# Side-chain replacements in a nanobody against a DUF1823 protein

A helical arginine, flanked by a glutamate and a leucine, stands out in this site on a DUF1823 family protein from an unclassified Synechococcus. The binder is a 120-residue nanobody, and numbering runs sequentially along each chain. All structures and binding effects here are inferred by computation, not observed.

Target: MKDELLWQILDGGLEDHLVCELIWERLGYLQAADLVWQAGPATPPEWSKAYPIAPDFIAERAPTVMLTRSIPTAYKQLLKEELGFKGYQINQLVPRLTRRATAVSWLLAWRKTKDGPVGSINK

Starting binder: QVQLQESGGGLVQPGGSLRLSCTASESVYDPLSMGWYRQISGKERELVARIYLERGTADYSDSVKGRFTITRDNTKNTVYLQMNSLKRGDTAVYYCNARVIEGSSLQQIWGQGTQVTVSS

That arginine is target R26. In the starting binder's CDR2, E54 forms a salt bridge with it, R55 hydrogen-bonds to its backbone, and Y52 lies against target L30 and W37. CDR3 covers target leucines L5, L14, L18 and L22, while its R99 pairs with target E21.

## Variant 1: Y52P, I101L, S105Q

For binding to the target, Y52P with I101L and S105Q is predicted to be very harmful. The variant cannot be placed reliably. Proline removes the ring that meets target L30 and W37 and constrains the CDR2 backbone. That is a plausible cause, though I101L also reshapes a contact with the target's leucines.

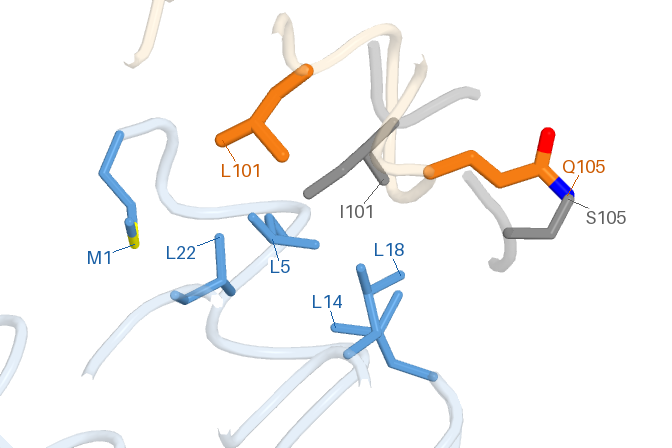
I101L and S105Q, with old side chains gray, new ones orange, and target residues including L5, L18 and L22 blue. The close-ups each come from a single predicted structure, whose polar contacts are dashed; the discussion ignores those that don't recur across predictions.

## Variant 2: R50G, D59G, L106I

Modeling suggests that, upon R50G, D59G and L106I, the binder loses much of its affinity. No dependable pose emerges. The glycines strip away side chains near target Q31 and L30 and may loosen CDR2, while isoleucine moves the branch point of the residue resting on target L18.

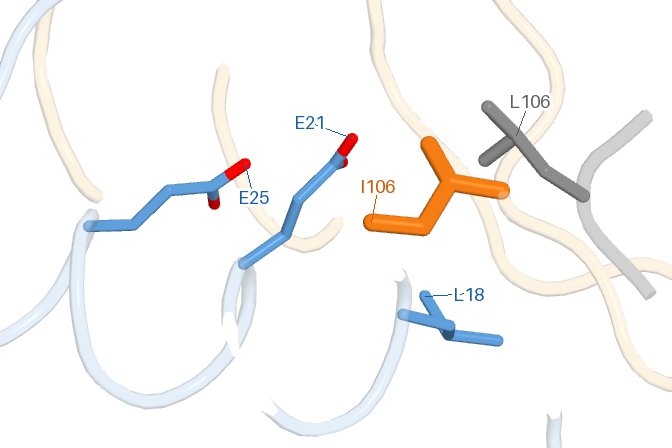
L106I beside target L18, E21 and E25.

## Variant 3: E54L, D59Y, S104K

Comment on E54L, D59Y and S104K: the set seems to hurt predicted binding badly. Binder E54 forms salt bridges with target R26 and K114 and a hydrogen bond with W110, none of which a leucine side chain can supply. This may explain the loss, but the variant's placement is too uncertain to tell.

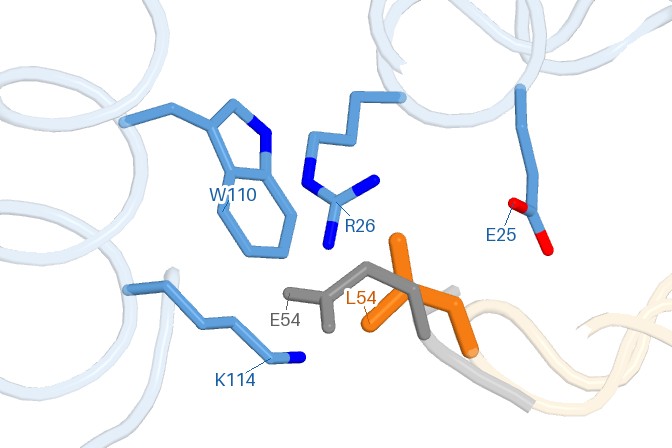
E54L with target E25, R26, W110 and K114.

## Variant 4: R50H, Y52K, R99G, S104Y

Against the target, the R50H, Y52K, R99G, S104Y form is predicted to perform far worse than the running best, still the starting design. It finds no convincing pose. Both the binder's Y52 ring and the charge that pairs with target E21 disappear, and either could matter.

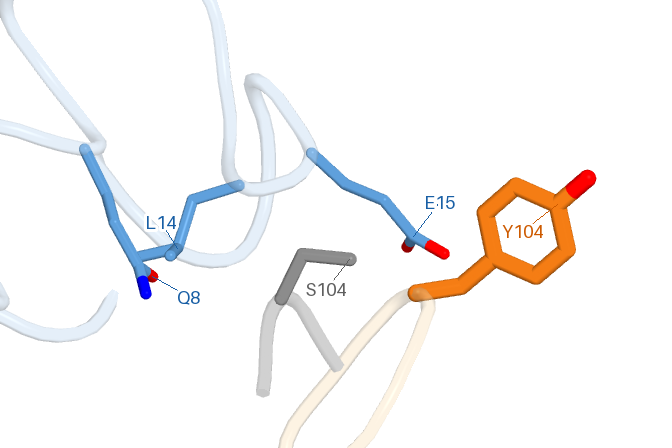
S104Y near target Q8, L14 and E15, with the variant laid onto the earlier design's pose.

## Variant 5: T57F, S104A

Re: T57F and S104A, the binder is expected to hold the target more tightly. Binder T57 only grazes target L30 and A42, whereas phenylalanine lies against both and against G28. Binder position 104 trades contact with target L14 for G13, and binder R50 gains a hydrogen bond to target Q31. Extra buried nonpolar surface may account for the gain, although neither replacement is tested alone. Both enter the running best.

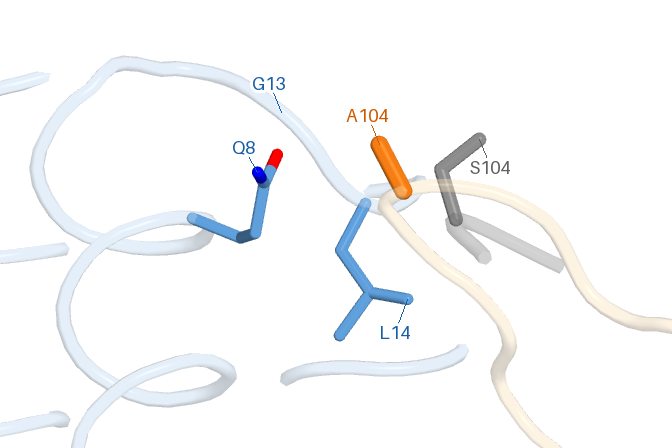
S104A beside target Q8, G13 and L14.

## Variant 6: Y29D, D30Y, S105R

For binding to the target, Y29D with D30Y and S105R is computed to be beneficial. Binder positions 29 and 30, previously almost idle, now engage the target's N-terminus: D29 forms a salt bridge with K2, and Y30 rests against M1, K2 and L5. Binder R105 only brushes target E15 and L18, so CDR1 is the likelier source of the gain. All three replacements carry forward.

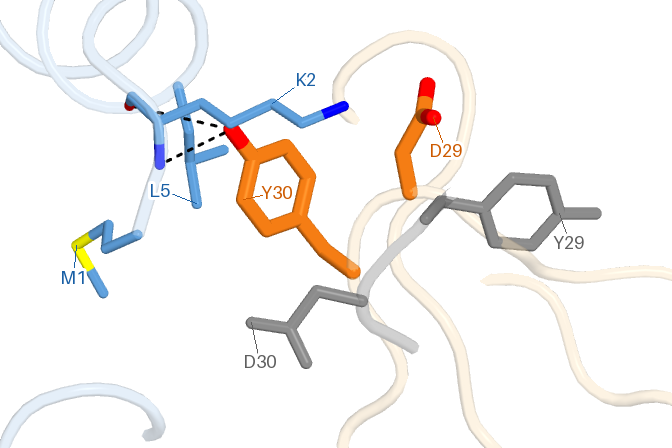
D30Y and Y29D with target M1, K2 and L5.

## Variant 7: D29E, Y30A, Y52W

Modeling suggests that, upon D29E, Y30A and Y52W, the binder loses affinity. Binder E29 touches target L5 and makes a backbone hydrogen bond with K2 in place of the salt bridge. Alanine keeps little of the packing of binder Y30. The bulkier W52 retains target W37 but gives up E25, L30 and Q31, suggesting that a larger ring fits this surface less well.

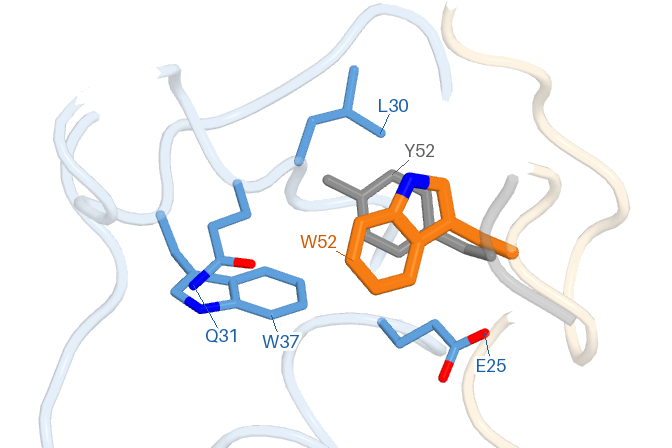
Y52W among target E25, L30, Q31 and W37.

## Variant 8: Y30L, R50K, A104P

Comment on Y30L, R50K and A104P: together they seem to hurt modeled binding severely. The new leucine reaches target L5 but misses M1 and K2. Lysine keeps the charge of binder R50 yet loses its hydrogen bond to the target Q31 backbone, so arginine's reach and shape may count for more than charge. Proline slackens the contact with target L14.

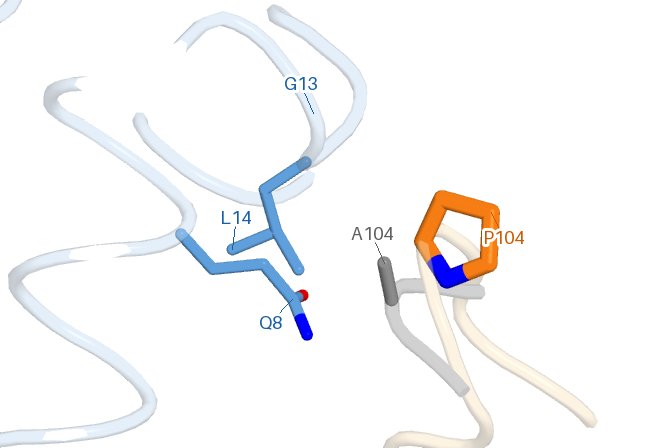
A104P beside target Q8, G13 and L14.

## Variant 9: Y52W, E54T, R55K

Against the target, the Y52W, E54T, R55K form is predicted to perform far worse than the running best. Its position on the target is unresolved. Threonine cannot form the salt bridge to target R26, and lysine lacks the flat guanidinium of binder R55, a residue that lies against target R26 and W110. With binder Y52 also replaced, CDR2 probably loses too much of its hold.

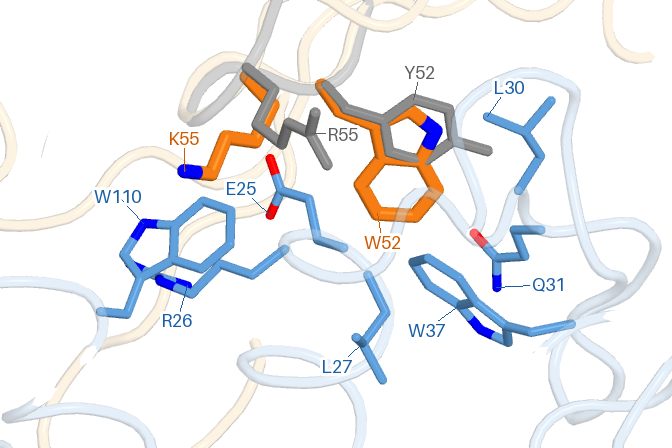
Y52W and R55K near target R26, Q31, W37 and W110, with the variant laid onto the earlier design's pose.

## Variant 10: E54D, D59N

Re: E54D and D59N, the binder is expected to hold the target much more loosely. Aspartate still pairs with target R26 but loses the hydrogen bonds to target W110 and E25. Binder N59 settles against target L30, while binder D29 and R50 lose their links to target K2 and Q31. An acid shorter by one methylene may strain this network, though D59N could contribute.

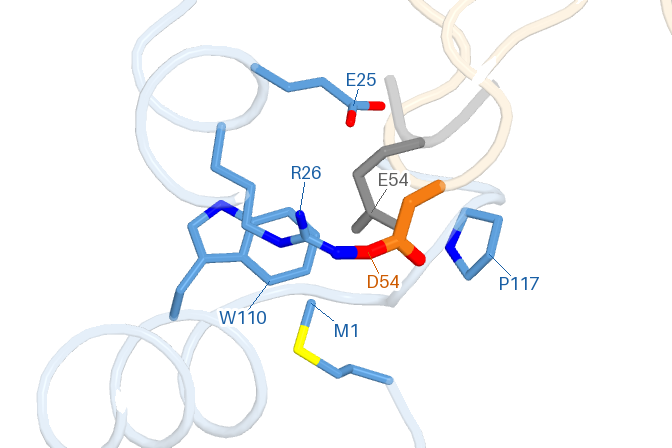
E54D with target E25, R26 and W110.

## Variant 11: Y30W, R50T, L53I, L106K

For binding to the target, the set Y30W, R50T, L53I and L106K is predicted to be strongly harmful. Tryptophan keeps only target L5 among the tyrosine's partners, and threonine loses target Q31. Binder K106 pairs with target E21 while binder R99 lets go, so one salt bridge merely replaces another. Binder I53 preserves the backbone hydrogen bond to target E25 and looks the least disruptive.

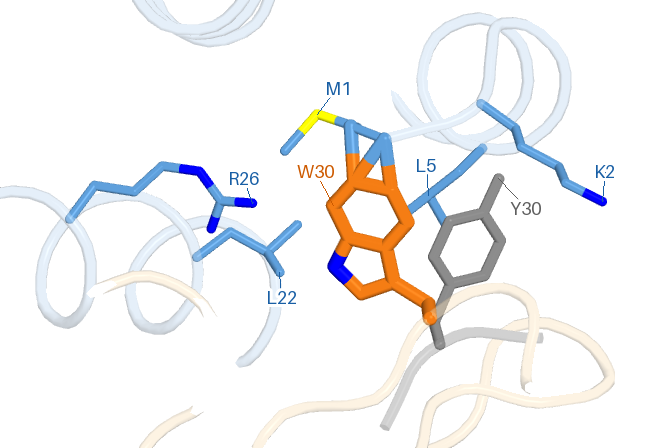
Y30W among target M1, K2, L5, L22 and R26.

## Variant 12: L32G, Y52F

Modeling suggests that, upon L32G and Y52F, the binder's affinity drops sharply. The pose moves: F52 lies against target E25, R26 and W110, away from the tyrosine's partners L30, Q31 and W37. The missing hydroxyl may have anchored the ring at the target Q31 backbone. However, glycine also removes light contacts with target L18, E21, L22 and E25 and could let CDR1 slip.

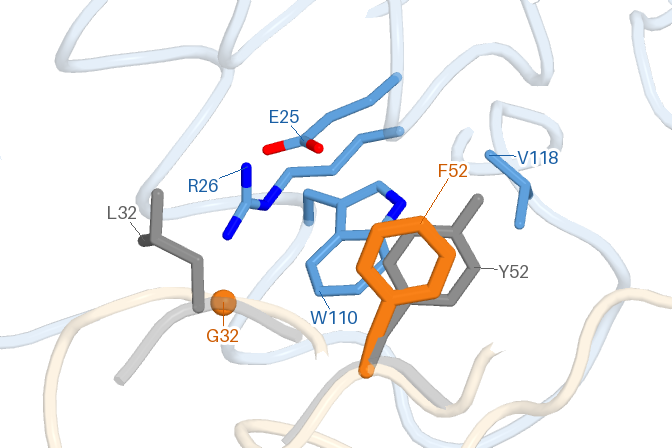
Y52F and L32G near target E25, R26 and W110, with the old binder laid onto the new pose.

## Variant 13: Y30F, L53N, R105Q

Comment on Y30F, L53N and R105Q: the combination seems to hurt computed binding greatly. The binder shifts, F30 has no lasting contact, and N53 lacks the backbone hydrogen bond to target E25. Binder position 105 stays peripheral. Either losing the hydroxyl or putting a polar residue at position 53 could be responsible.

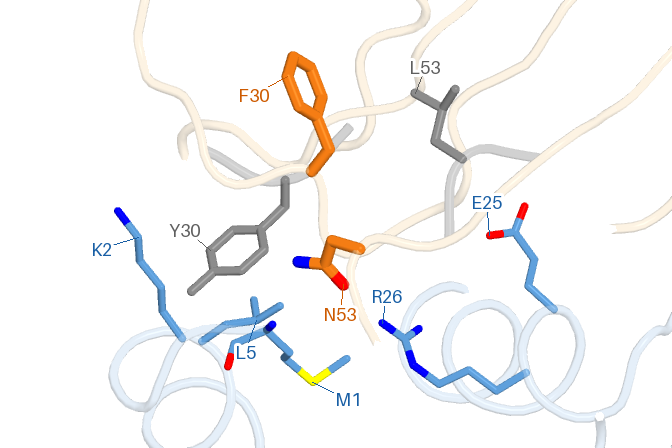
Y30F and L53N with target M1, K2, L5, E25 and R26.

## Variant 14: P31L, L53I, F57V, A58T

Against the target, the P31L, L53I, F57V, A58T form is predicted to perform better than the running best. The replaced residues' own contacts do not explain this: L31 and T58 make no steady ones, I53 loses the bond to target E25, and V57 only skims target L30 and A42.

Elsewhere, binder Y30 gains a hydrogen bond to target E25, R55 gains one to the target A42 backbone, and I101 meets target L22, although the salt bridge to target K2 goes. The loops may be settling differently. All four replacements join the running best.

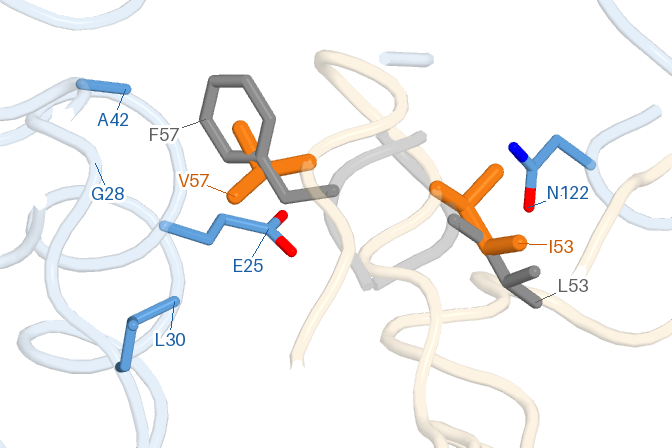
F57V and L53I near target E25, G28, L30 and A42.

## Variant 15: S27D, R99W

Re: S27D and R99W, the binder is expected to hold the target far more loosely. Tryptophan abandons the salt bridge to target E21 and finds no stable contact instead, and binder A104 loses target L14. Binder D27 hardly reaches target K2, making the lost charge pair the likelier cause.

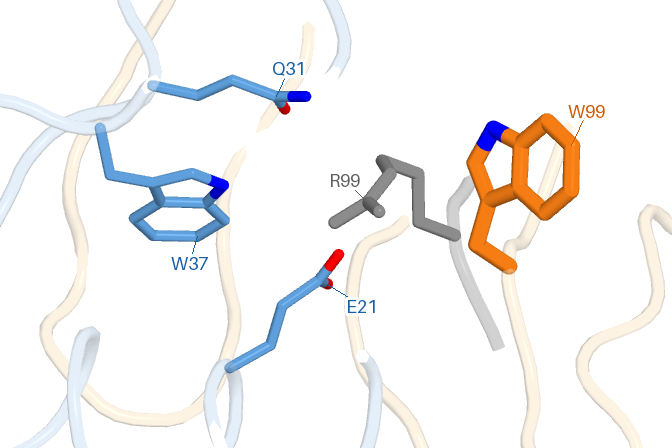
R99W with target E21, Q31 and W37.

## Variant 16: L32Y, I101V, L106F

For binding to the target, L32Y with I101V and L106F is computed to be very harmful. No trustworthy pose results. Valine shortens the side chain covering target L5, L14 and L22, while the new rings may crowd the surface around target L18.

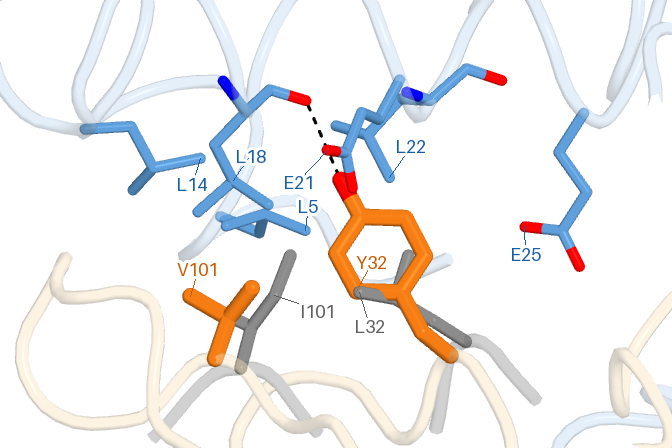
L32Y and I101V among target L5, L14, L18 and L22.

## The resulting design

Variant 14 is the overall best, with predicted binding far better than at the start. Relative to the starting binder, it carries Y29D, D30Y, P31L, L53I, T57V, A58T, S104A and S105R, and its interface is modeled with confidence.

Final binder: QVQLQESGGGLVQPGGSLRLSCTASESVDYLLSMGWYRQISGKERELVARIYIERGVTDYSDSVKGRFTITRDNTKNTVYLQMNSLKRGDTAVYYCNARVIEGARLQQIWGQGTQVTVSS

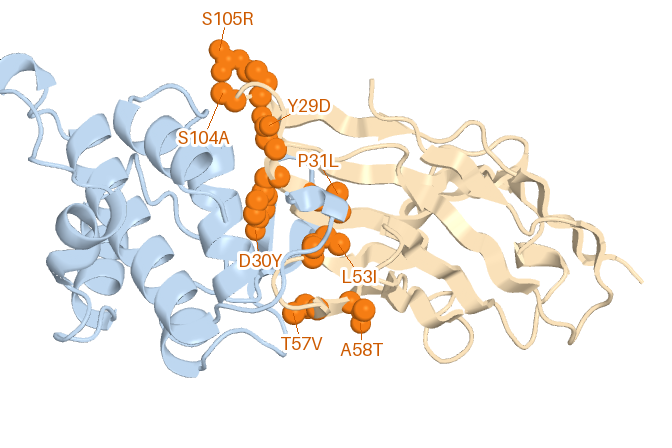
The whole final complex, with the target pale blue, the binder pale orange and side chains that differ from the start as orange spheres.

## What this target wants

In the binder's CDR2, the predictions favor glutamate at 54 and arginine at 55 to engage target R26 and W110. They also favor arginine at 50 and tyrosine at 52 to hydrogen-bond to the target Q31 backbone, with the ring against target L30 and W37. In CDR1, tyrosine at 30 combines packing against target M1, L5 and L22 with hydrogen bonds to E25 and R26. In CDR3, arginine at 99 answers target E21, while aliphatic I101, A104 and L106 cover the target's leucines.

The predictions disfavor variants that swap either tyrosine, even for another aromatic, shorten binder E54, or replace binder R50 or R99. Binder positions 31, 57, 58 and 105 appear to leave more room for change. Every variant combines replacements, so these preferences for individual positions remain inferences.